# Shaping a minibinder against a bacterial DUF4157 domain-containing protein

Target, a bacterial DUF4157 domain-containing protein (possibly one domain of it): MIIVLHALLKNTKISAITLFPLIILRTRALRSDSELITHEKIHLRQQLELLIVFFYIWYVVEYYYHFFRLKNPYKAYKAISFEREAYAMEHDPNYLATRKLWSFWNYMG

Starting minibinder, 77 residues: NPYEDPNAKPDSFPEELGVEFVADLLILTALALLKKKGKDSEESIKKTIKKILRFVERIAAKMLGDKHVNPEVEIIN

Predicted structure:
């Protein structure tokens, strides 16, 4: 389910967030941004396969691992395997049709 | 770069993620209750989700806005 909720995101530079089973967009115009939508749909799959709770736990663990190693919040965020998968594959509208379970493992490091 | 504002939240990212986790649990619980009561119409679901997200927004603004000055960046209304 895709929801537009400008008030939630208007004070941020975040265009969309994924809250399983929802994708929340800052503006209605973003509904046509296929890369953004694919990016958030990849996060839905990651959340589903990790039963939501384990997704958030793993996300925090990876964030701090990279933060202490890189000492930069932005670099730590970009190094998270979930984000690396999403950014790498958002350009491919057919990716989700053939995505294998736990594909974020290929982006660990 | 949806999450990459260098001035946004260098030390507060885990708090933001914690808020998102709690919001997700509230949404899932509310959807399950609506389905159990047979009140899972599209309109009821949207209304319930809006109430939860507005509640979470108020809490997030109070916690993160008070500790982080970046999202309050000048909104022209």
């Amino acid at each position: 389910m895709i929801i537009v909720l400008h008030a939630l995101l208007k004070n941020t530079k975040i265009s969309a967030i994924t809250l399983f089973p929802l994708i929340i967009l800052r503006t209605r115009a973003l509904r046509s941004d296929s890369e953004l939508i694919t990016h958030e749909k990849i996060h839905l799959r990651q959340q589903l396969e990790l039963l939501i709770v384990f997704f958030y736990i793993w996300y925090v663990v990876e964030y701090y691992y990279h933060f202490f190693r890189l000492k930069n919040p932005y670099k730590a965020y970009k190094a998270i395997s979930f984000e690396r998968e999403a950014y790498a594959m958002e350009h491919d509208p057919n990716y989700l049709a053939t995505r294998k379970l736990w594909s974020f493992w290929n982006y660990m490091g | 770069n949806p999450y990459e504002d260098p001035n946004a939240k260098p030390d507060s990212f885990p708090e933001e993620l914690g808020v998102e986790f709690v919001a997700d649990l509230l949404i899932l619980t509310a959807l399950a209750l609506l389905k159990k009561k047979g009140k899972d119409s599209e309109e009821s679901i949207k209304k319930t989700i809006k109430k939860i997200l507005r509640f979470v927004e108020r809490i997030a603004a109070k916690m993160l806005g008070d500790k982080h000055v970046n999202p309050e960046v000048e909104i022209i209304n």

The site is largely hydrophobic. Binder helix 1 runs from an aromatic patch of the target (Y56, Y59, Y63 and Y64) to the target segment from L19 to L22. Binder helix 2 lies against the target's N-terminal region, including M1, L5, A7 and L8.

Every statement about binding here comes from a computed assessment of a predicted structure, with nothing measured. Each step makes substitutions in the current lead, the best design so far, and is compared with it.

## Helix 1 and its surroundings

Step 1 makes E16M in helix 1, and the modelled interaction gets stronger. The glutamate only grazes target I14, whereas methionine rests against target L8. A flexible nonpolar chain probably suits this leucine better than a carboxylate does. Binder P71 also gains contact with target L5. M16 is carried forward.

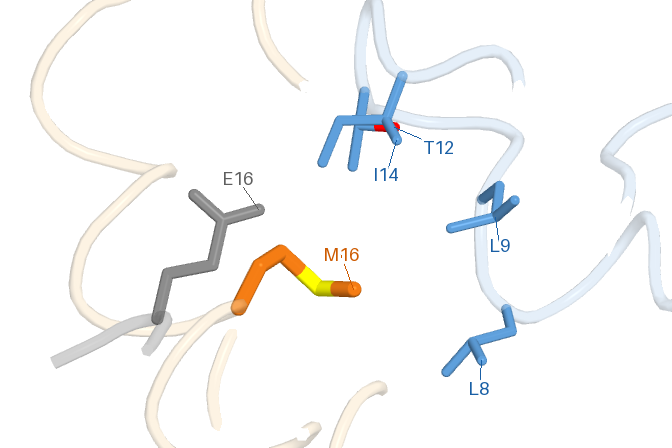
E16M beside target L8, L9, T12 and I14, with the old side chain gray, the new one orange and target residues blue. Each close-up shows one of several predicted models, with close polar atoms joined by dashes; the text counts only contacts that most of the models share.

Step 2, D24A in helix 1, is predicted to destabilize the complex. The aspartate lies against target L19, I52 and Y56, with hydrogen bonds to Y56 and the F20 backbone. An alanine side chain cannot make these bonds, which may explain why the variant has no reliable placement. D24 stays.

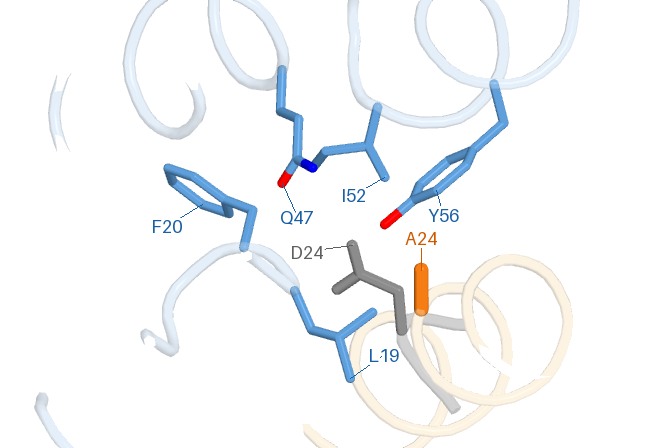
D24A among target L19, F20, Q47, I52 and Y56.

In step 3, P2D leaves the modelled interaction about the same. Neither residue engages the target consistently from the binder's N-terminal loop. Binder P71 loses target L5 at no evident cost, suggesting that this contact matters little. The substitution is not kept.

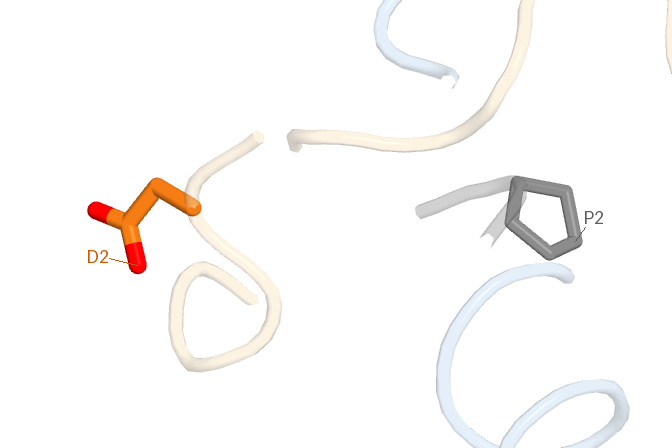
P2D, with the old binder overlaid on the new pose and no target residue near enough to draw.

Step 4 combines L25A+K46D, and the modelled interaction gets weaker. Beforehand, L25 in helix 1 just brushes target V53, as K46 in helix 2 does target M1. Afterwards the binder cannot be placed with confidence. Such light contacts do not explain the loss, and the smaller side chain cannot be separated from the charge reversal. Both are dropped.

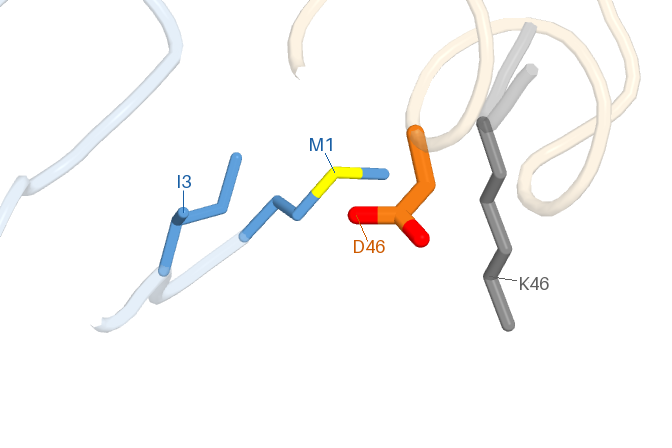
K46D near target M1 and I3, with the variant overlaid on the earlier design's pose.

F21Y, in step 5, is predicted to destabilize the complex. This helix 1 phenylalanine sits against target V53 and Y56, while tyrosine keeps only Y56. The added hydroxyl may make the ring harder to seat beside the valine. Binder P71 also leaves target L5. F21 stays.

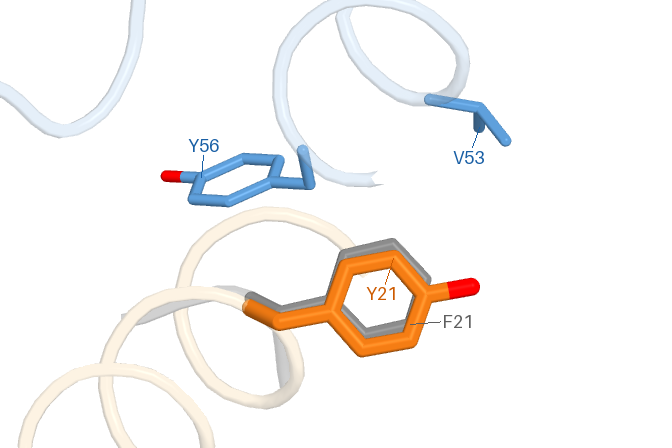
F21Y beside target V53 and Y56.

Step 6, A8G in the N-terminal loop, makes no appreciable difference to predicted stability. Alanine skims target K13, and glycine skims target K13 and Y74, so the methyl group seems to contribute little. The current lead is unchanged.

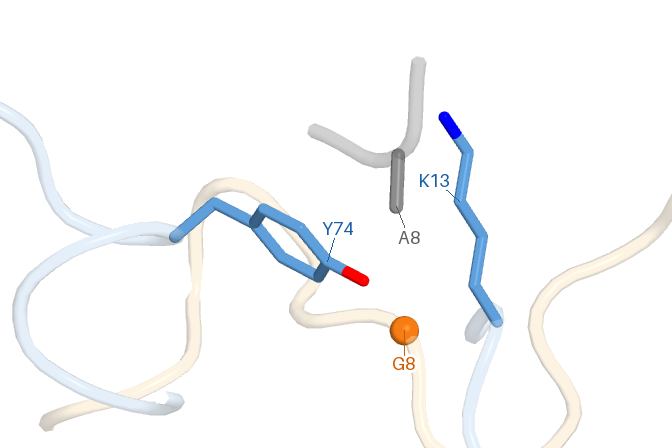
A8G near target K13 and Y74, with the old binder overlaid on the new pose.

## The strand pairing and the surface around target F20

With E20D+E74Q in step 7, the modelled interaction gets weaker. In helix 1, E20 contacts target I17 and L19, while the shorter aspartate contacts L19 and Y56. In the binder's strand, E74 forms a backbone hydrogen bond with target V4 and a salt bridge with target R28. Neutral glutamine keeps only the backbone bond. The pose shifts, and binder P71 loses target L5. The missing charge pair is a plausible cause, but this step cannot assign blame. Neither substitution is kept.

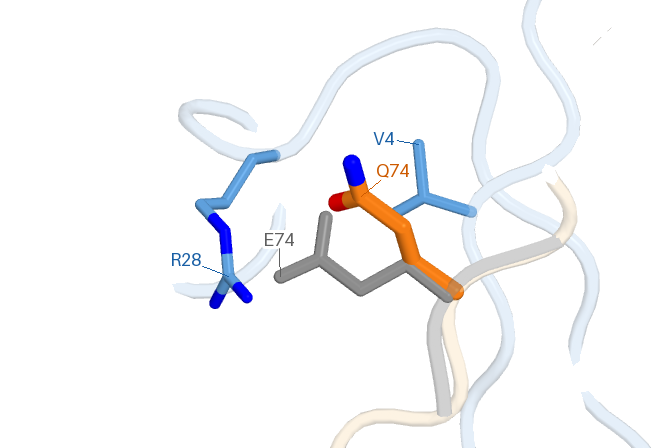
E74Q beside target V4 and R28.

Step 8 makes L28K in helix 1, which is predicted to destabilize the complex severely. Leucine rests on target I52, and the lysine variant finds no dependable binding position. The likely problem is the cost of taking a charged amine out of water to face a nonpolar surface. Lysine is rejected.

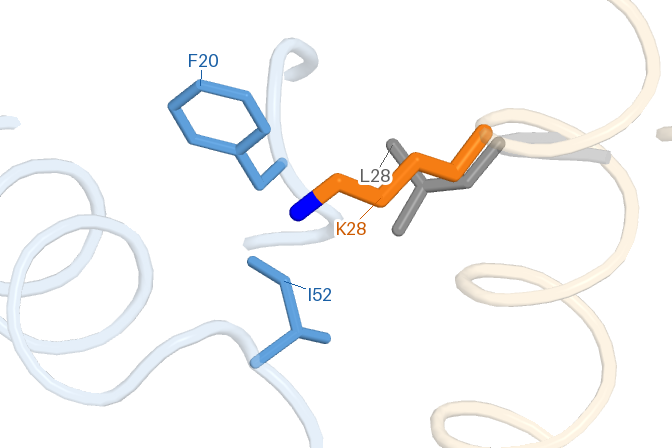
L28K beside target F20 and I52.

Step 9 makes L28V, which is predicted to stabilize the complex. Valine keeps target I52 and also meets target F20, while binder D24 gains a hydrogen bond to target Q47. A compact hydrophobic side chain may let the helix settle more snugly. Taken with step 8, this suggests that both polarity and size matter here. V28 joins the current lead.

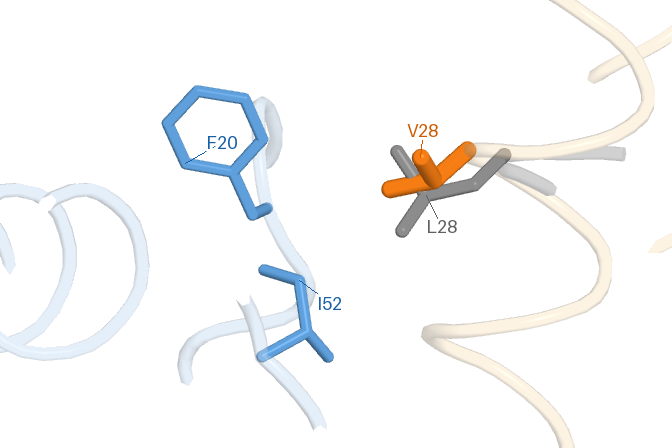
L28V beside target F20 and I52.

Predicted stability holds level with D11L in step 10. Neither version of this loop residue has a lasting target contact. Elsewhere, binder V73 gains target L5, binder L53 loses target I24, and binder D66 loses its hydrogen bond to target N11. The current lead keeps D11.

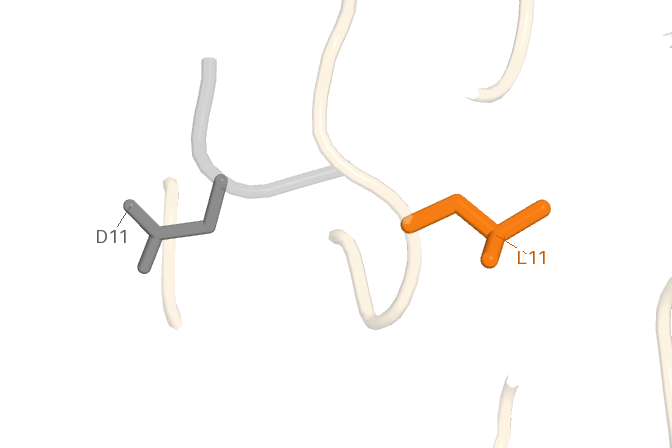
D11L, with the old binder overlaid on the new pose and no target residue within drawing range.

Step 11 makes E74Q alone, and the modelled interaction gets much weaker. Both the salt bridge to target R28 and the backbone bond to target V4 disappear, and the binder shifts. Binder E20 loses target I17 and L19, and binder A23 loses that leucine too. New contacts from binder P14, K46 and L53 to target Y64, I3 and L8, respectively, do not compensate. Since glutamine is close to glutamate in size, the charge probably helps hold the binder in position. E74 stays.

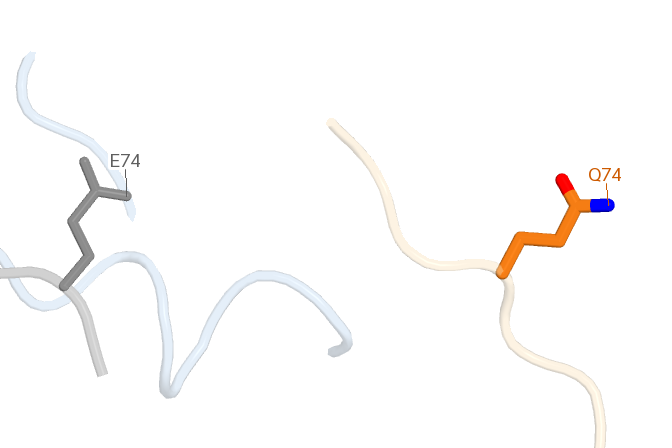
E74Q, with the old binder overlaid on the new pose and no target residue close enough to show.

In step 12, D24N+E57S is predicted to stabilize the complex. Asparagine preserves the hydrogen bonds to target Q47, Y56 and the F20 backbone, and still lies against L19 and I52, though its packing with F20 goes. In helix 2, E57 rests on target A7 and L8, whereas serine only grazes these and target L5. Binder D66 gains a salt bridge to target K10. Each substitution removes a charge from largely nonpolar surroundings, so either could be responsible. Both are carried forward.

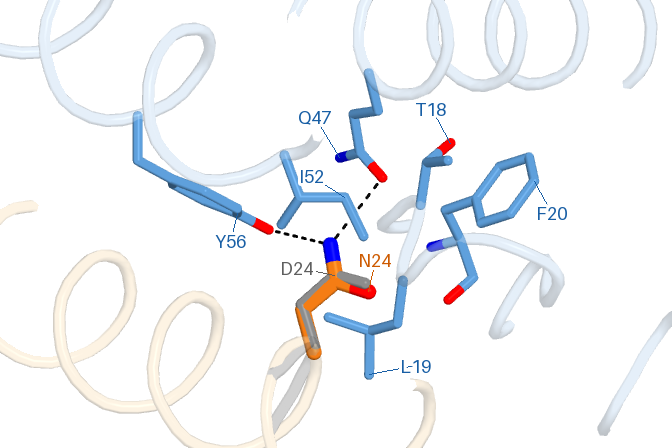
D24N among target T18, L19, F20, Q47, I52 and Y56.

## The aromatic patch and the binder's N-terminal loop

Step 13, S12N+F21Y, leaves the modelled interaction essentially unchanged. Binder position 12 loses a faint contact with target T12. Tyrosine at 21 retains both target V53 and Y56, unlike in step 5, which may be why it is tolerated. The difference could come from S12N or from the substitutions adopted since. The pair is not kept.

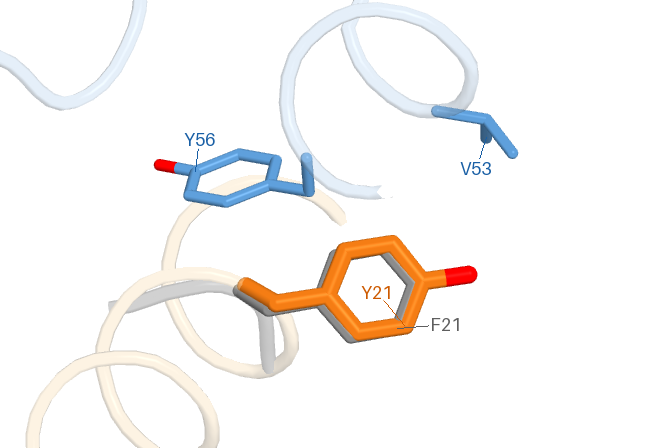
F21Y with target V53 and Y56.

E4D, in step 14, has no clear effect on predicted stability. The loop glutamate has no persistent partner, and aspartate, with the same charge, only brushes target S15. E4 stays.

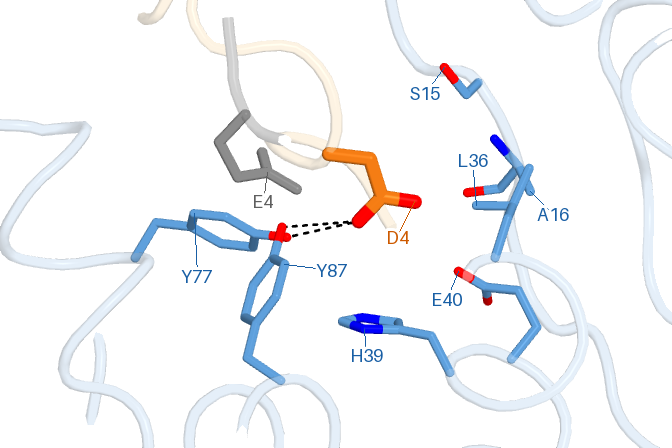
E4D with target S15, A16, L36, H39, E40, Y77 and Y87, the old binder overlaid on the new pose.

Step 15 makes D11L+L17W, and the modelled interaction gets stronger. In helix 1, L17 contacts target Y56, Y59 and V60. Tryptophan gives up Y59, keeps the others and adds a hydrogen bond to the Y56 backbone, something its indole NH allows and a leucine side chain does not. Binder position 11 still has no regular partner. Elsewhere, the backbone of binder N1 bonds to target Y77, binder P10 and F13 gain target N11 and V60, respectively, and binder M16 loses target T12. Tryptophan is the likelier cause because D11L alone is neutral in step 10, though in an earlier lead. Both are kept.

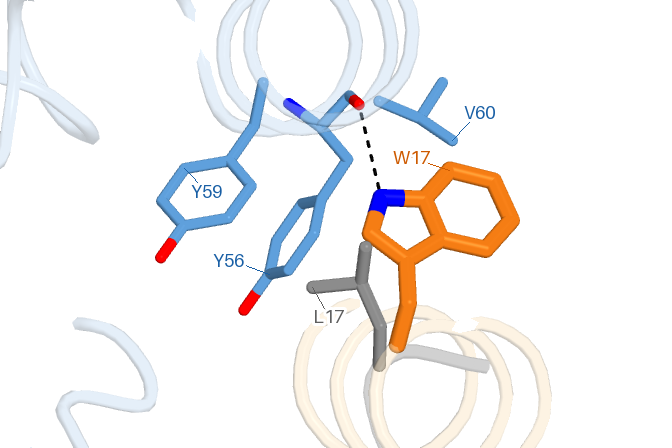
L17W beside target Y56, Y59 and V60.

## Helix 2 and the contact with target V53

With I49Y in step 16, the modelled interaction is about as strong as before. Either residue at this helix 2 position covers target M1 and L22, so the larger ring finds no new partner. Binder K46 gains target M1, while binder N1, P10 and I27 lose target Y77, N11 and L22, respectively. I49 stays.

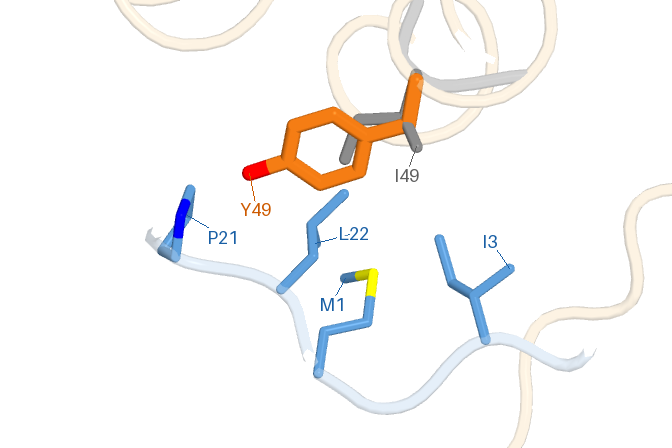
I49Y among target M1, I3, P21 and L22.

Step 17, K46I, is predicted neither to stabilize nor to destabilize the complex. Lysine and isoleucine both only just reach target M1, so the added hydrophobicity probably has little surface to bury. The current lead keeps K46.

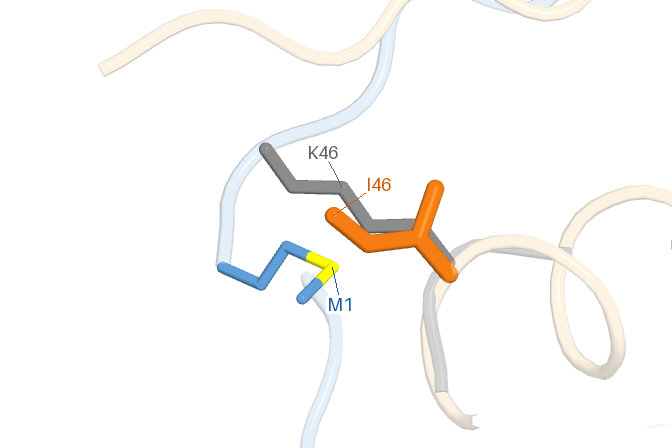
K46I beside target M1.

In step 18, F21E in helix 1 makes the modelled interaction weaker. Glutamate keeps target Y56 but loses V53, as tyrosine does in step 5. Binder W17 gains target Y59 and Y63 and binder L25 gains V53, while binder N1, P10 and F13 lose target Y77, N11 and Y59, respectively. A carboxylate appears to be a poor replacement for a ring on this nonpolar surface. F21 stays.

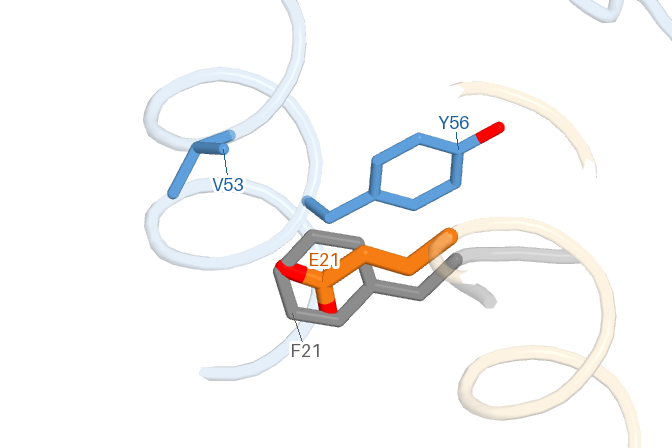
F21E beside target V53 and Y56.

Step 19, L64A in helix 2, is predicted to stabilize the complex. Both side chains contact target N11, so the visible changes lie elsewhere. Binder L11 now makes a backbone-to-backbone hydrogen bond with target N11 and rests on target T12, and binder M16 trades target I17 for L8. The contacts of binder N1 with target Y77 and binder P10 with target N11 are lost. The smaller alanine may leave room for the binder and target loops to meet. A64 is kept.

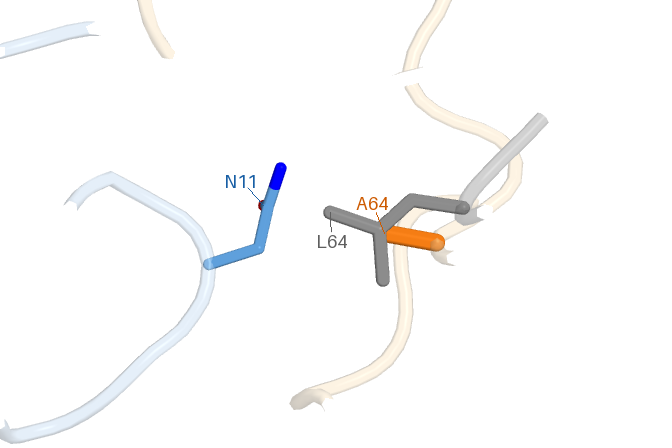
L64A beside target N11.

## The whole interface

The best design overall carries D11L+E16M+L17W+D24N+L28V+E57S+L64A, and its modelled interaction is much stronger than that of the starting design, with a confidently predicted interface.

Its sequence is: NPYEDPNAKPLSFPEMWGVEFVANLLIVTALALLKKKGKDSEESIKKTIKKILRFVSRIAAKMAGDKHVNPEVEIIN

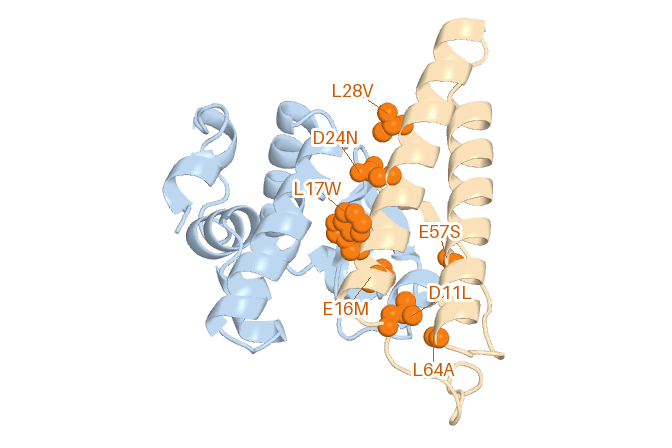
The whole final complex, with the target pale blue, the binder pale orange and side chains that differ from the start as orange spheres.

Against this target, the predictions favor a mostly hydrophobic face on binder helix 1: methionine at 16 near target L8, tryptophan at 17 against target Y56 and V60, an aromatic ring at 21 that reaches target V53, and a compact valine at 28 against target F20 and I52. Within that face, binder position 24 calls for a small hydrogen-bonding side chain, aspartate or asparagine, to meet target Q47, Y56 and the F20 backbone.

Beyond helix 1, they favor a binder strand paired with target I2 and V4, with glutamate at 74 facing target R28. Helix 2 keeps nonpolar residues at 49 and 53 and does better with alanine than leucine at 64. Serine at 57 is supported only in combination with D24N.

The predictions argue against charged replacements at binder positions 21 and 28, stripping the polar group from 24, and neutralizing 74. They show little return from the substitutions tried at peripheral positions 2, 4 and 8, from isoleucine at 46, or from extra bulk at 49.